An antibody Fv against a bacterial peptidase A2 domain-containing protein

The target is a bacterial peptidase A2 domain-containing protein, or possibly one domain of it. The binder is an antibody Fv with a heavy chain (HC) and a light chain (LC).

Target sequence: MNLYIDKKNHPHIKLTVFLSSKPLIVDCYVDTGFSGGISLPADLHSHFKQDAYTIQDFEIGDGSTFSSDVYKIKVQYGQTSKYLTLIFTPSPDILVGIEFLTGFKFTLDLKNFKIQLE

Starting design: VH: EVQLVESGGGLVQPGGSLKLSCAASGFTFSDSAMNWVRQAPGKGLEWVARIYFKAFAYDTYYADSVKDRFTISRDDSKNTAYLQMNNLKTEDTAVYYCARLVMRRGWKFDYWGQGTLVTVSS VL: QTVVTQEPSLTVSPGGTVTLTCGSSTGAVTTLNEPNWVQQKPGQAPRGLIGSTSTRLSGTPARFSGSLLGGKAALTLSGVQPEDEAEYYCLLTEIDGAVFGGGTKLTVL

This is the structural model for those sequences.
Amino acid sequence: MNLYIDKKNHPHIKLTVFLSSKPLIVDCYVDTGFSGGISLPADLHSHFKQDAYTIQDFEIGDGSTFSSDVYKIKVQYGQTSKYLTLIFTPSPDILVGIEFLTGFKFTLDLKNFKIQLE
Amino acid sequence: EVQLVESGGGLVQPGGSLKLSCAASGFTFSDSAMNWVRQAPGKGLEWVARIYFKAFAYDTYYADSVKDRFTISRDDSKNTAYLQMNNLKTEDTAVYYCARLVMRRGWKFDYWGQGTLVTVSS
Amino acid sequence: QTVVTQEPSLTVSPGGTVTLTCGSSTGAVTTLNEPNWVQQKPGQAPRGLIGSTSTRLSGTPARFSGSLLGGKAALTLSGVQPEDEAEYYCLLTEIDGAVFGGGTKLTVL
Repeated sequence: MNLYIDKKNHPHIKLTVFLSSKPLIVDCYVDTGFSGGISLPADLHSHFKQDAYTIQDFEIGDGSTFSSDVYKIKVQYGQTSKYLTLIFTPSPDILVGIEFLTGFKFTLDLKNFKIQLE
Repeated sequence: EVQLVESGGGLVQPGGSLKLSCAASGFTFSDSAMNWVRQAPGKGLEWVARIYFKAFAYDTYYADSVKDRFTISRDDSKNTAYLQMNNLKTEDTAVYYCARLVMRRGWKFDYWGQGTLVTVSS
Repeated sequence: QTVVTQEPSLTVSPGGTVTLTCGSSTGAVTTLNEPNWVQQKPGQAPRGLIGSTSTRLSGTPARFSGSLLGGKAALTLSGVQPEDEAEYYCLLTEIDGAVFGGGTKLTVL
């Protein structure tokens, strides 16, 4: 199941990310309050061989902001590939944000527990 | 205290099957990647398989020498990793160790089990 | 595919200093390879010593240090003790696996 609602009613999507030429599947929280593309745990940084693209400020769902080095990463969902902005954080959680969702119709129905990405 | 205890080794004929278990205690098993590493008699260590945890969709990877014959799996409710070995060959004879991979603050293979012997012989 | 190369054997006197090296067929070893060092005494299970290039793992004596040296991972033992006689494996980590070296047999005479 590449798209699901967890037991705490959080939406998840499984994506393939390319830290190098080799694929890694990650289970992402879908966070519409995250303005970026994808965040990965800093634990993976050693296996990411690209220089920072820029530095940006990011806003999260509670209105607070932070600055981070920004990278570009190729991701794949089904037959669709995208390049997203990537940040590394000290959190073990993996987030996908608005940048990823842009271009899809994302549906989260917590009344009927239905999730779609078209 | 962190402990990893392998079991399920034994004598099996070529073409046979065997399932190994790695019972874990003393840490949050669901946050660790687990690996199988083997050592043939008188030889060095050889990495066999890895299973990641939930954040990495429980991804599995295998050494080429065992791909399509071995399956690594885990049951987080039992704090146990498994290695299903099918179509065993004599070159699979080894002591099989499980090892924990912790990736937080750098990648570390920090705890190892005692090993379980698998002998593939006619 | 990737071959990890270690000295087959080294000898050191008690109290001496020895450095074991770990090279890769694909190029220089860097922190991006996340090198680890594993000790195995005769008849025993492997024991993790060093992770992430230089991090001493739980129970690793301070006389063991990990580093990068001349494009290789290095394990340096300073003030070697007789109980350090063992086989030492280097391993380089990858997203989809790990590659062990052939091991270095350290003899303490």

Every structure and every effect on binding described here is computed rather than measured. Residues are numbered sequentially along each chain, and binder residues carry the label HC or LC.

In the starting design, CDR-H2 lies along a target strand. HC Ala55 makes a backbone-to-backbone hydrogen bond with target Asp27, while HC Lys54 forms a salt bridge with that aspartate and a hydrogen bond to target Tyr4. HC Phe56 rests against target Leu24, Val26 and Leu44, and HC Ala57 against target Lys14 and Ile25. HC Asp59 and the framework residue HC Tyr61 bond to the target backbone at Ile25 and Pro23, respectively.

CDR-H3 and CDR-L1 meet the target helix bearing Asp43, Ser46 and His47. CDR-L3 contributes a hydrophobic contact through LC Ile95, and salt bridges from LC Glu94 and LC Asp96 to target Lys22. Each mutant is made from, and compared with, the baseline, meaning the best design so far.

1. Changing HC alanine 55 to glutamine is predicted to impair binding severely. The alanine pairs its backbone with that of target Asp27, whereas the mutant cannot be placed on the target with confidence. Backbone pairing brings two chains close together, which probably leaves little room for a long side chain.

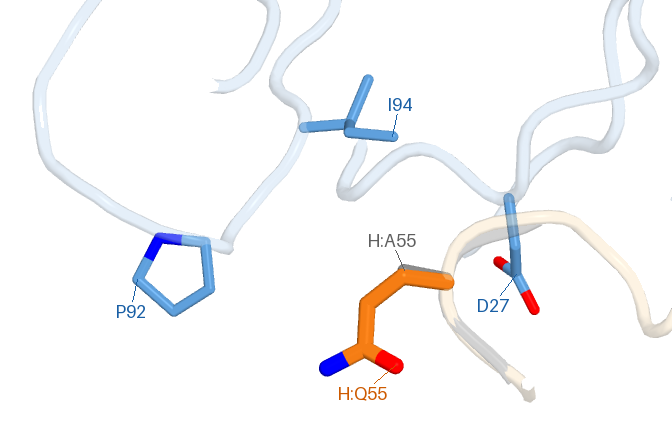
HC alanine 55 to glutamine, with the old side chain in gray, the new one in orange, and target Asp27, Pro92 and Ile94 in blue. Throughout, dashed lines are the polar contacts of just the one model drawn; a bond that most other predictions lack is treated as absent in the text.

2. The substitution of LC asparagine 33 to aspartate, in CDR-L1, is predicted to be neutral. The asparagine has no stable contact with the target, and the aspartate only grazes target Lys49. Opposite charges that meet so loosely appear to offer little, and the baseline keeps its asparagine.

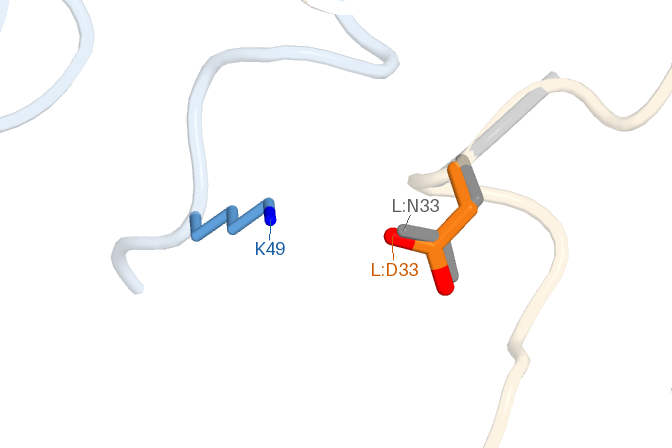
LC asparagine 33 to aspartate, shown with target Lys49.

3. Converting LC leucine 32 to glycine is predicted to improve binding. The leucine lies against target Ser46 and Lys49; the glycine gives up this packing and makes a backbone hydrogen bond to target His47. A plausible reading is that a hydrophobic side chain gains little between polar neighbors, and that its removal lets the CDR-L1 backbone approach the helix. This mutant becomes the baseline.

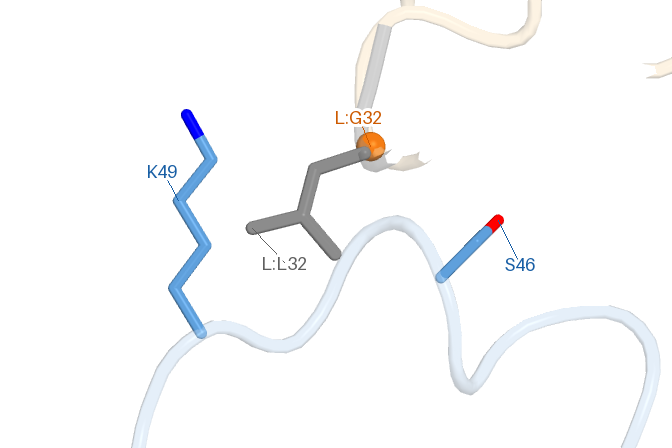
LC leucine 32 to glycine, beside target Ser46 and Lys49.

4. HC alanine 57 to isoleucine is computed to be highly unfavorable. The alanine methyl group fits against target Lys14 and Ile25, but with isoleucine no reliable arrangement of the complex emerges. A side chain that branches next to the backbone may be too wide for this stretch of CDR-H2, however well its hydrophobicity matches target Ile25.

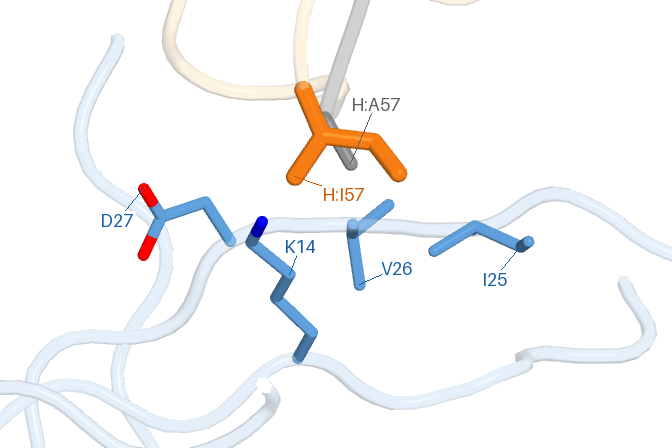
HC alanine 57 to isoleucine, with target Lys14, Ile25, Val26 and Asp27.

5. Mutating HC phenylalanine 56 to tryptophan is predicted to weaken binding greatly. The phenyl ring occupies a hydrophobic patch formed by target Leu24, Val26 and Leu44, and the mutant has no well-defined binding mode. The larger indole, with its polar NH, presumably fits this patch poorly even though it is also aromatic.

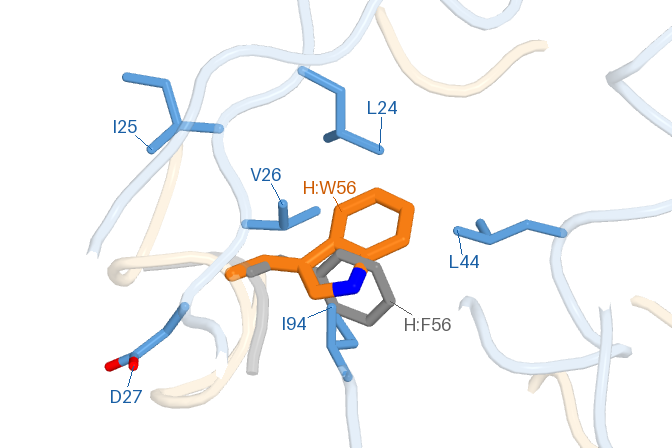
HC phenylalanine 56 to tryptophan, laid onto the earlier design's pose among target Leu24, Ile25, Val26, Asp27, Leu44 and Ile94.

6. HC alanine 55 to methionine is predicted to be strongly deleterious. The backbone hydrogen bond with target Asp27 survives, and the methionine adds packing against target Pro92 and Ile94. Elsewhere, however, HC Met103 loses the contact it has with target Asp43 in the baseline. Together with the glutamine mutant, this suggests that a long side chain here disturbs the seating of the antibody, at a cost that new local contacts do not repay.

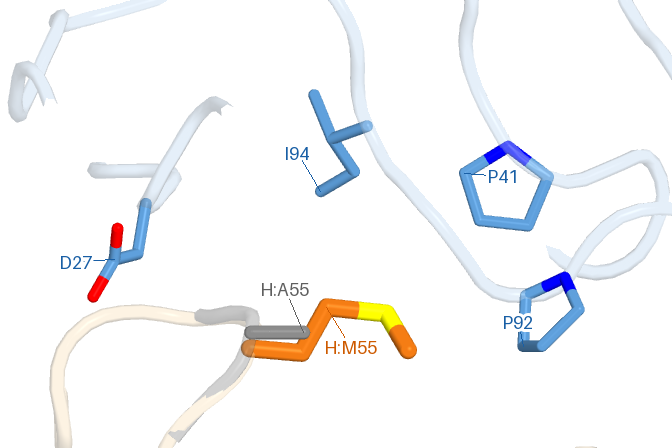
HC alanine 55 to methionine, with target Asp27, Pro41, Pro92 and Ile94.

7. The change of HC tyrosine 52 to lysine is predicted to be very harmful. The tyrosine makes only glancing contact with target Leu24, yet the position of the mutant on the target is uncertain. So slight a contact does not explain the result. The ring may support the shape of CDR-H2, or a charge may be unwelcome beside the leucine.

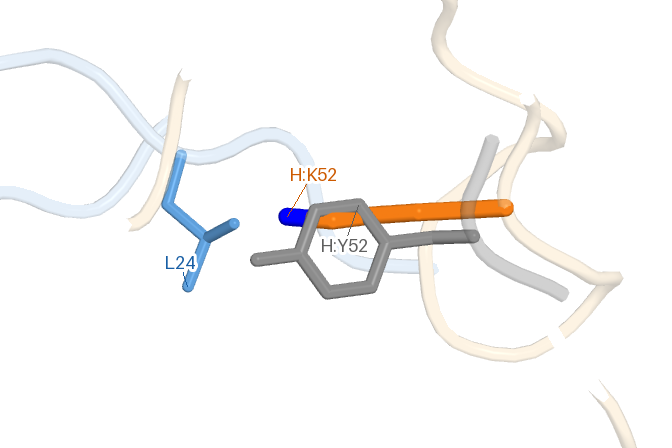
HC tyrosine 52 to lysine, near target Leu24.

8. In CDR-H3, HC tryptophan 107 to aspartate is predicted to weaken binding sharply. The tryptophan hydrogen-bonds to the backbone of target Asp43 and lies against target His47; without it, no convincing complex is obtained. Aspartate offers neither the indole NH nor the broad ring, and its charge may also be repelled by target Asp43.

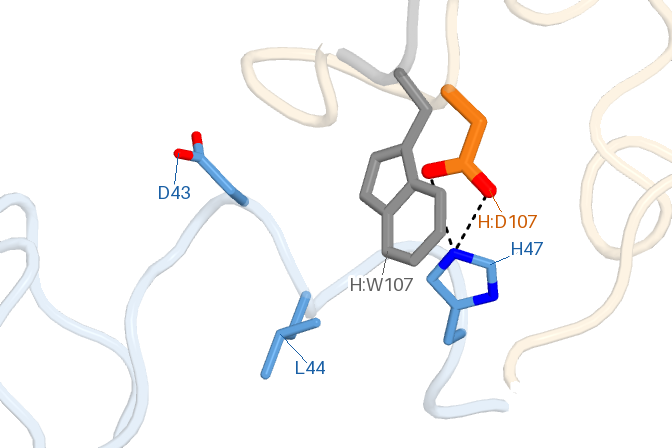
HC tryptophan 107 to aspartate, facing target Asp43, Leu44 and His47.

9. HC aspartate 59 to tryptophan is predicted to be harmless, though it brings no clear gain. Both residues pack against target Ile25, but only the aspartate hydrogen-bonds to its backbone. That bond may be worth little on balance, or the larger ring may compensate for its loss. The substitution is not carried forward.

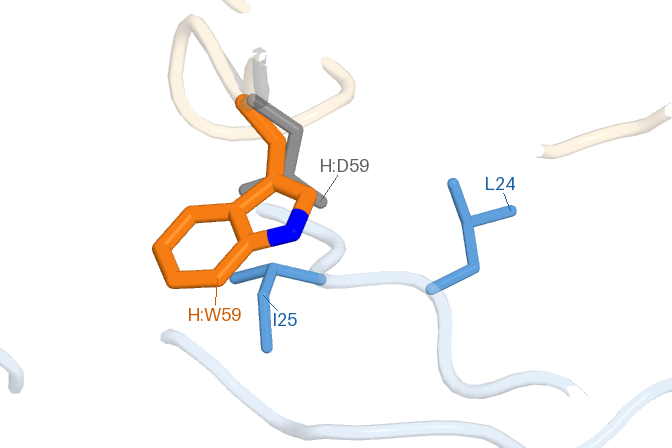
HC aspartate 59 to tryptophan, alongside target Leu24 and Ile25.

10. Changing HC tryptophan 107 to asparagine is computed to be strongly unfavorable. The baseline's contacts with target Asp43 and His47 give way to a complex with no dependable geometry. Because asparagine is uncharged and can donate a hydrogen bond, repulsion alone cannot account for both mutants at this position. The reach and flat surface of the indole are the likelier requirement.

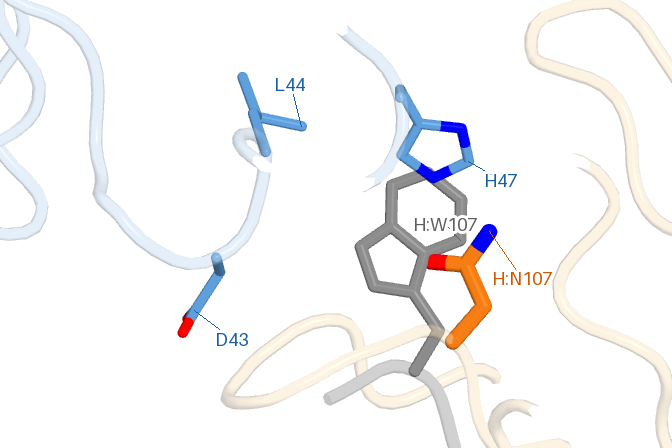
HC tryptophan 107 to asparagine, with target Asp43, Leu44 and His47.

11. LC glutamate 34 to tyrosine is predicted to impair binding markedly. This CDR-L1 glutamate both touches target Ser46 and hydrogen-bonds to it, while the mutant finds no clear seat on the target. Tyrosine can also form hydrogen bonds, but its rigid ring probably cannot put the hydroxyl where the carboxylate sits without crowding the helix.

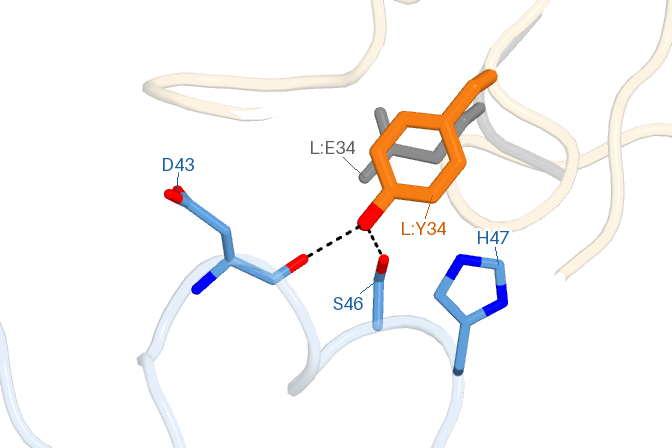
LC glutamate 34 to tyrosine, near target Asp43, Ser46 and His47.

12. The substitution of LC threonine 93 to serine is predicted to be highly deleterious. The threonine merely brushes target His47, and serine differs by just a methyl group, yet the mutant cannot be positioned reliably. The contacts leave this unexplained, although a role in shaping CDR-L3 is possible.

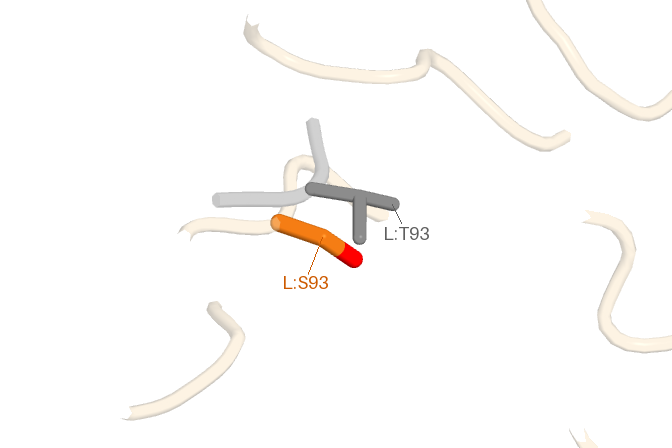
LC threonine 93 to serine, with no target residue close enough to be drawn.

13. Converting LC isoleucine 95 to aspartate is predicted to be severely harmful. The isoleucine nestles against target Leu19, Leu24 and His47, and the mutant yields no trustworthy model of the complex. A carboxylate pressed against these leucines would have to shed water with little in return, which is a likely source of the penalty.

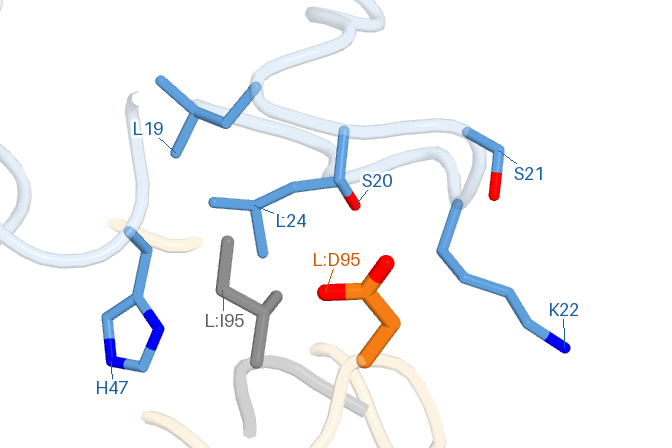
LC isoleucine 95 to aspartate, laid onto the earlier design's pose with target Leu19, Ser20, Ser21, Lys22, Leu24 and His47.

14. HC glycine 106 to proline is computed to be very unfavorable. Neither residue has a lasting contact with the target, and the losses appear elsewhere. HC Asp59 no longer bonds to the backbone of target Ile25, HC Met103 leaves target Asp43, and LC Glu34 loses its packing against target Ser46. Proline restricts the backbone, so it may reshape CDR-H3 and shift the wider interface.

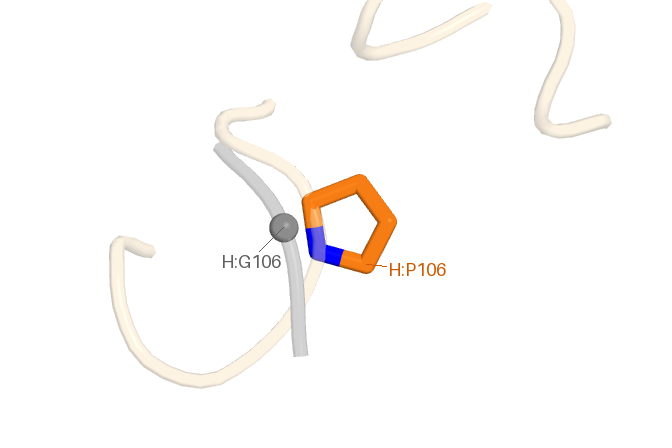
HC glycine 106 to proline, with no target residue near enough to appear.

15. Mutating LC aspartate 96 to arginine is predicted to weaken binding greatly. The aspartate lies against target Lys22 and forms a salt bridge with it, whereas the mutant has no settled orientation on the target. The simplest inference is that a bulky positive side chain turns this attraction into repulsion.

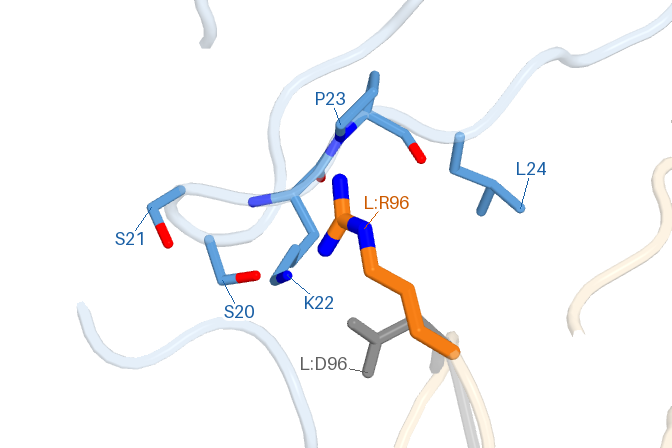
LC aspartate 96 to arginine, laid onto the earlier design's pose beside target Ser20, Ser21, Lys22, Pro23 and Leu24.

16. HC aspartate 59 to glycine is predicted to strengthen binding greatly. The glycine gives up both the packing and the hydrogen bond at target Ile25 and makes no stable contact itself. HC Tyr61 then moves its hydrogen bond from the backbone of target Pro23 to that of Ile25. HC Tyr52 settles against target Leu24, and LC Glu94 recovers the salt bridge to target Lys22 seen in the starting design. Since tryptophan also removes the aspartate's bond but brings no gain, the benefit seems to come from the space or flexibility that glycine provides. This mutant becomes the baseline.

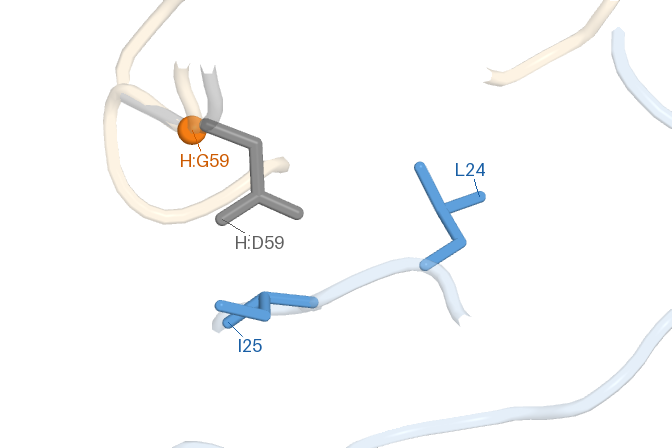
HC aspartate 59 to glycine, with target Leu24 and Ile25.

The best design overall carries LC leucine 32 to glycine and HC aspartate 59 to glycine. It is predicted to bind far better than the starting design, and its interface is modelled with confidence.

Final design: VH: EVQLVESGGGLVQPGGSLKLSCAASGFTFSDSAMNWVRQAPGKGLEWVARIYFKAFAYGTYYADSVKDRFTISRDDSKNTAYLQMNNLKTEDTAVYYCARLVMRRGWKFDYWGQGTLVTVSS VL: QTVVTQEPSLTVSPGGTVTLTCGSSTGAVTTGNEPNWVQQKPGQAPRGLIGSTSTRLSGTPARFSGSLLGGKAALTLSGVQPEDEAEYYCLLTEIDGAVFGGGTKLTVL

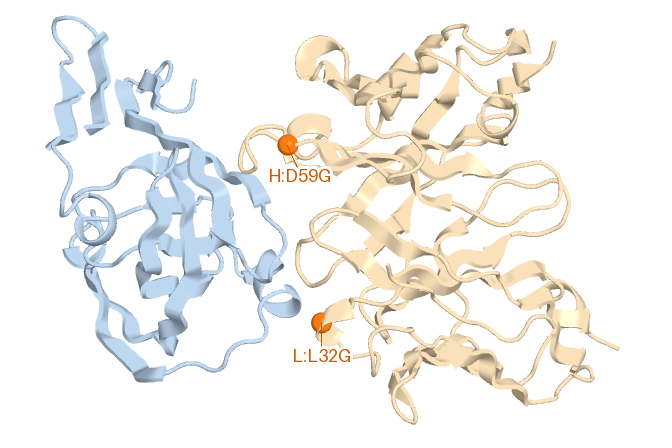
The whole final complex, with the target in pale blue, the binder in pale orange, and the side chains that differ from the start as orange spheres.

Along the target strand from Leu24 to Asp27, the predictions favor a close fit: small residues at HC 55 and HC 57, and phenylalanine at HC 56 on the hydrophobic patch. Glycine is favored at HC 59, with HC Tyr52 against target Leu24 and HC Tyr61 bonded to the strand's backbone. At the helix, they favor tryptophan at HC 107, glutamate at LC 34 and glycine at LC 32. At the loop bearing target Leu19 and Lys22, they favor a hydrophobic residue at LC 95 and an acidic one at LC 96. HC Lys54 and LC Glu94 supply further salt bridges, though, like HC Tyr61, they are not tested by substitution.

The changes to avoid, on these predictions, are added bulk at HC 55 to 57 or LC 34, small polar replacements for HC Trp107, negative charge at LC 95, and positive charge at HC 52 or LC 96. HC Gly106 and LC Thr93 are also best retained, even though they have little or no direct contact with the target.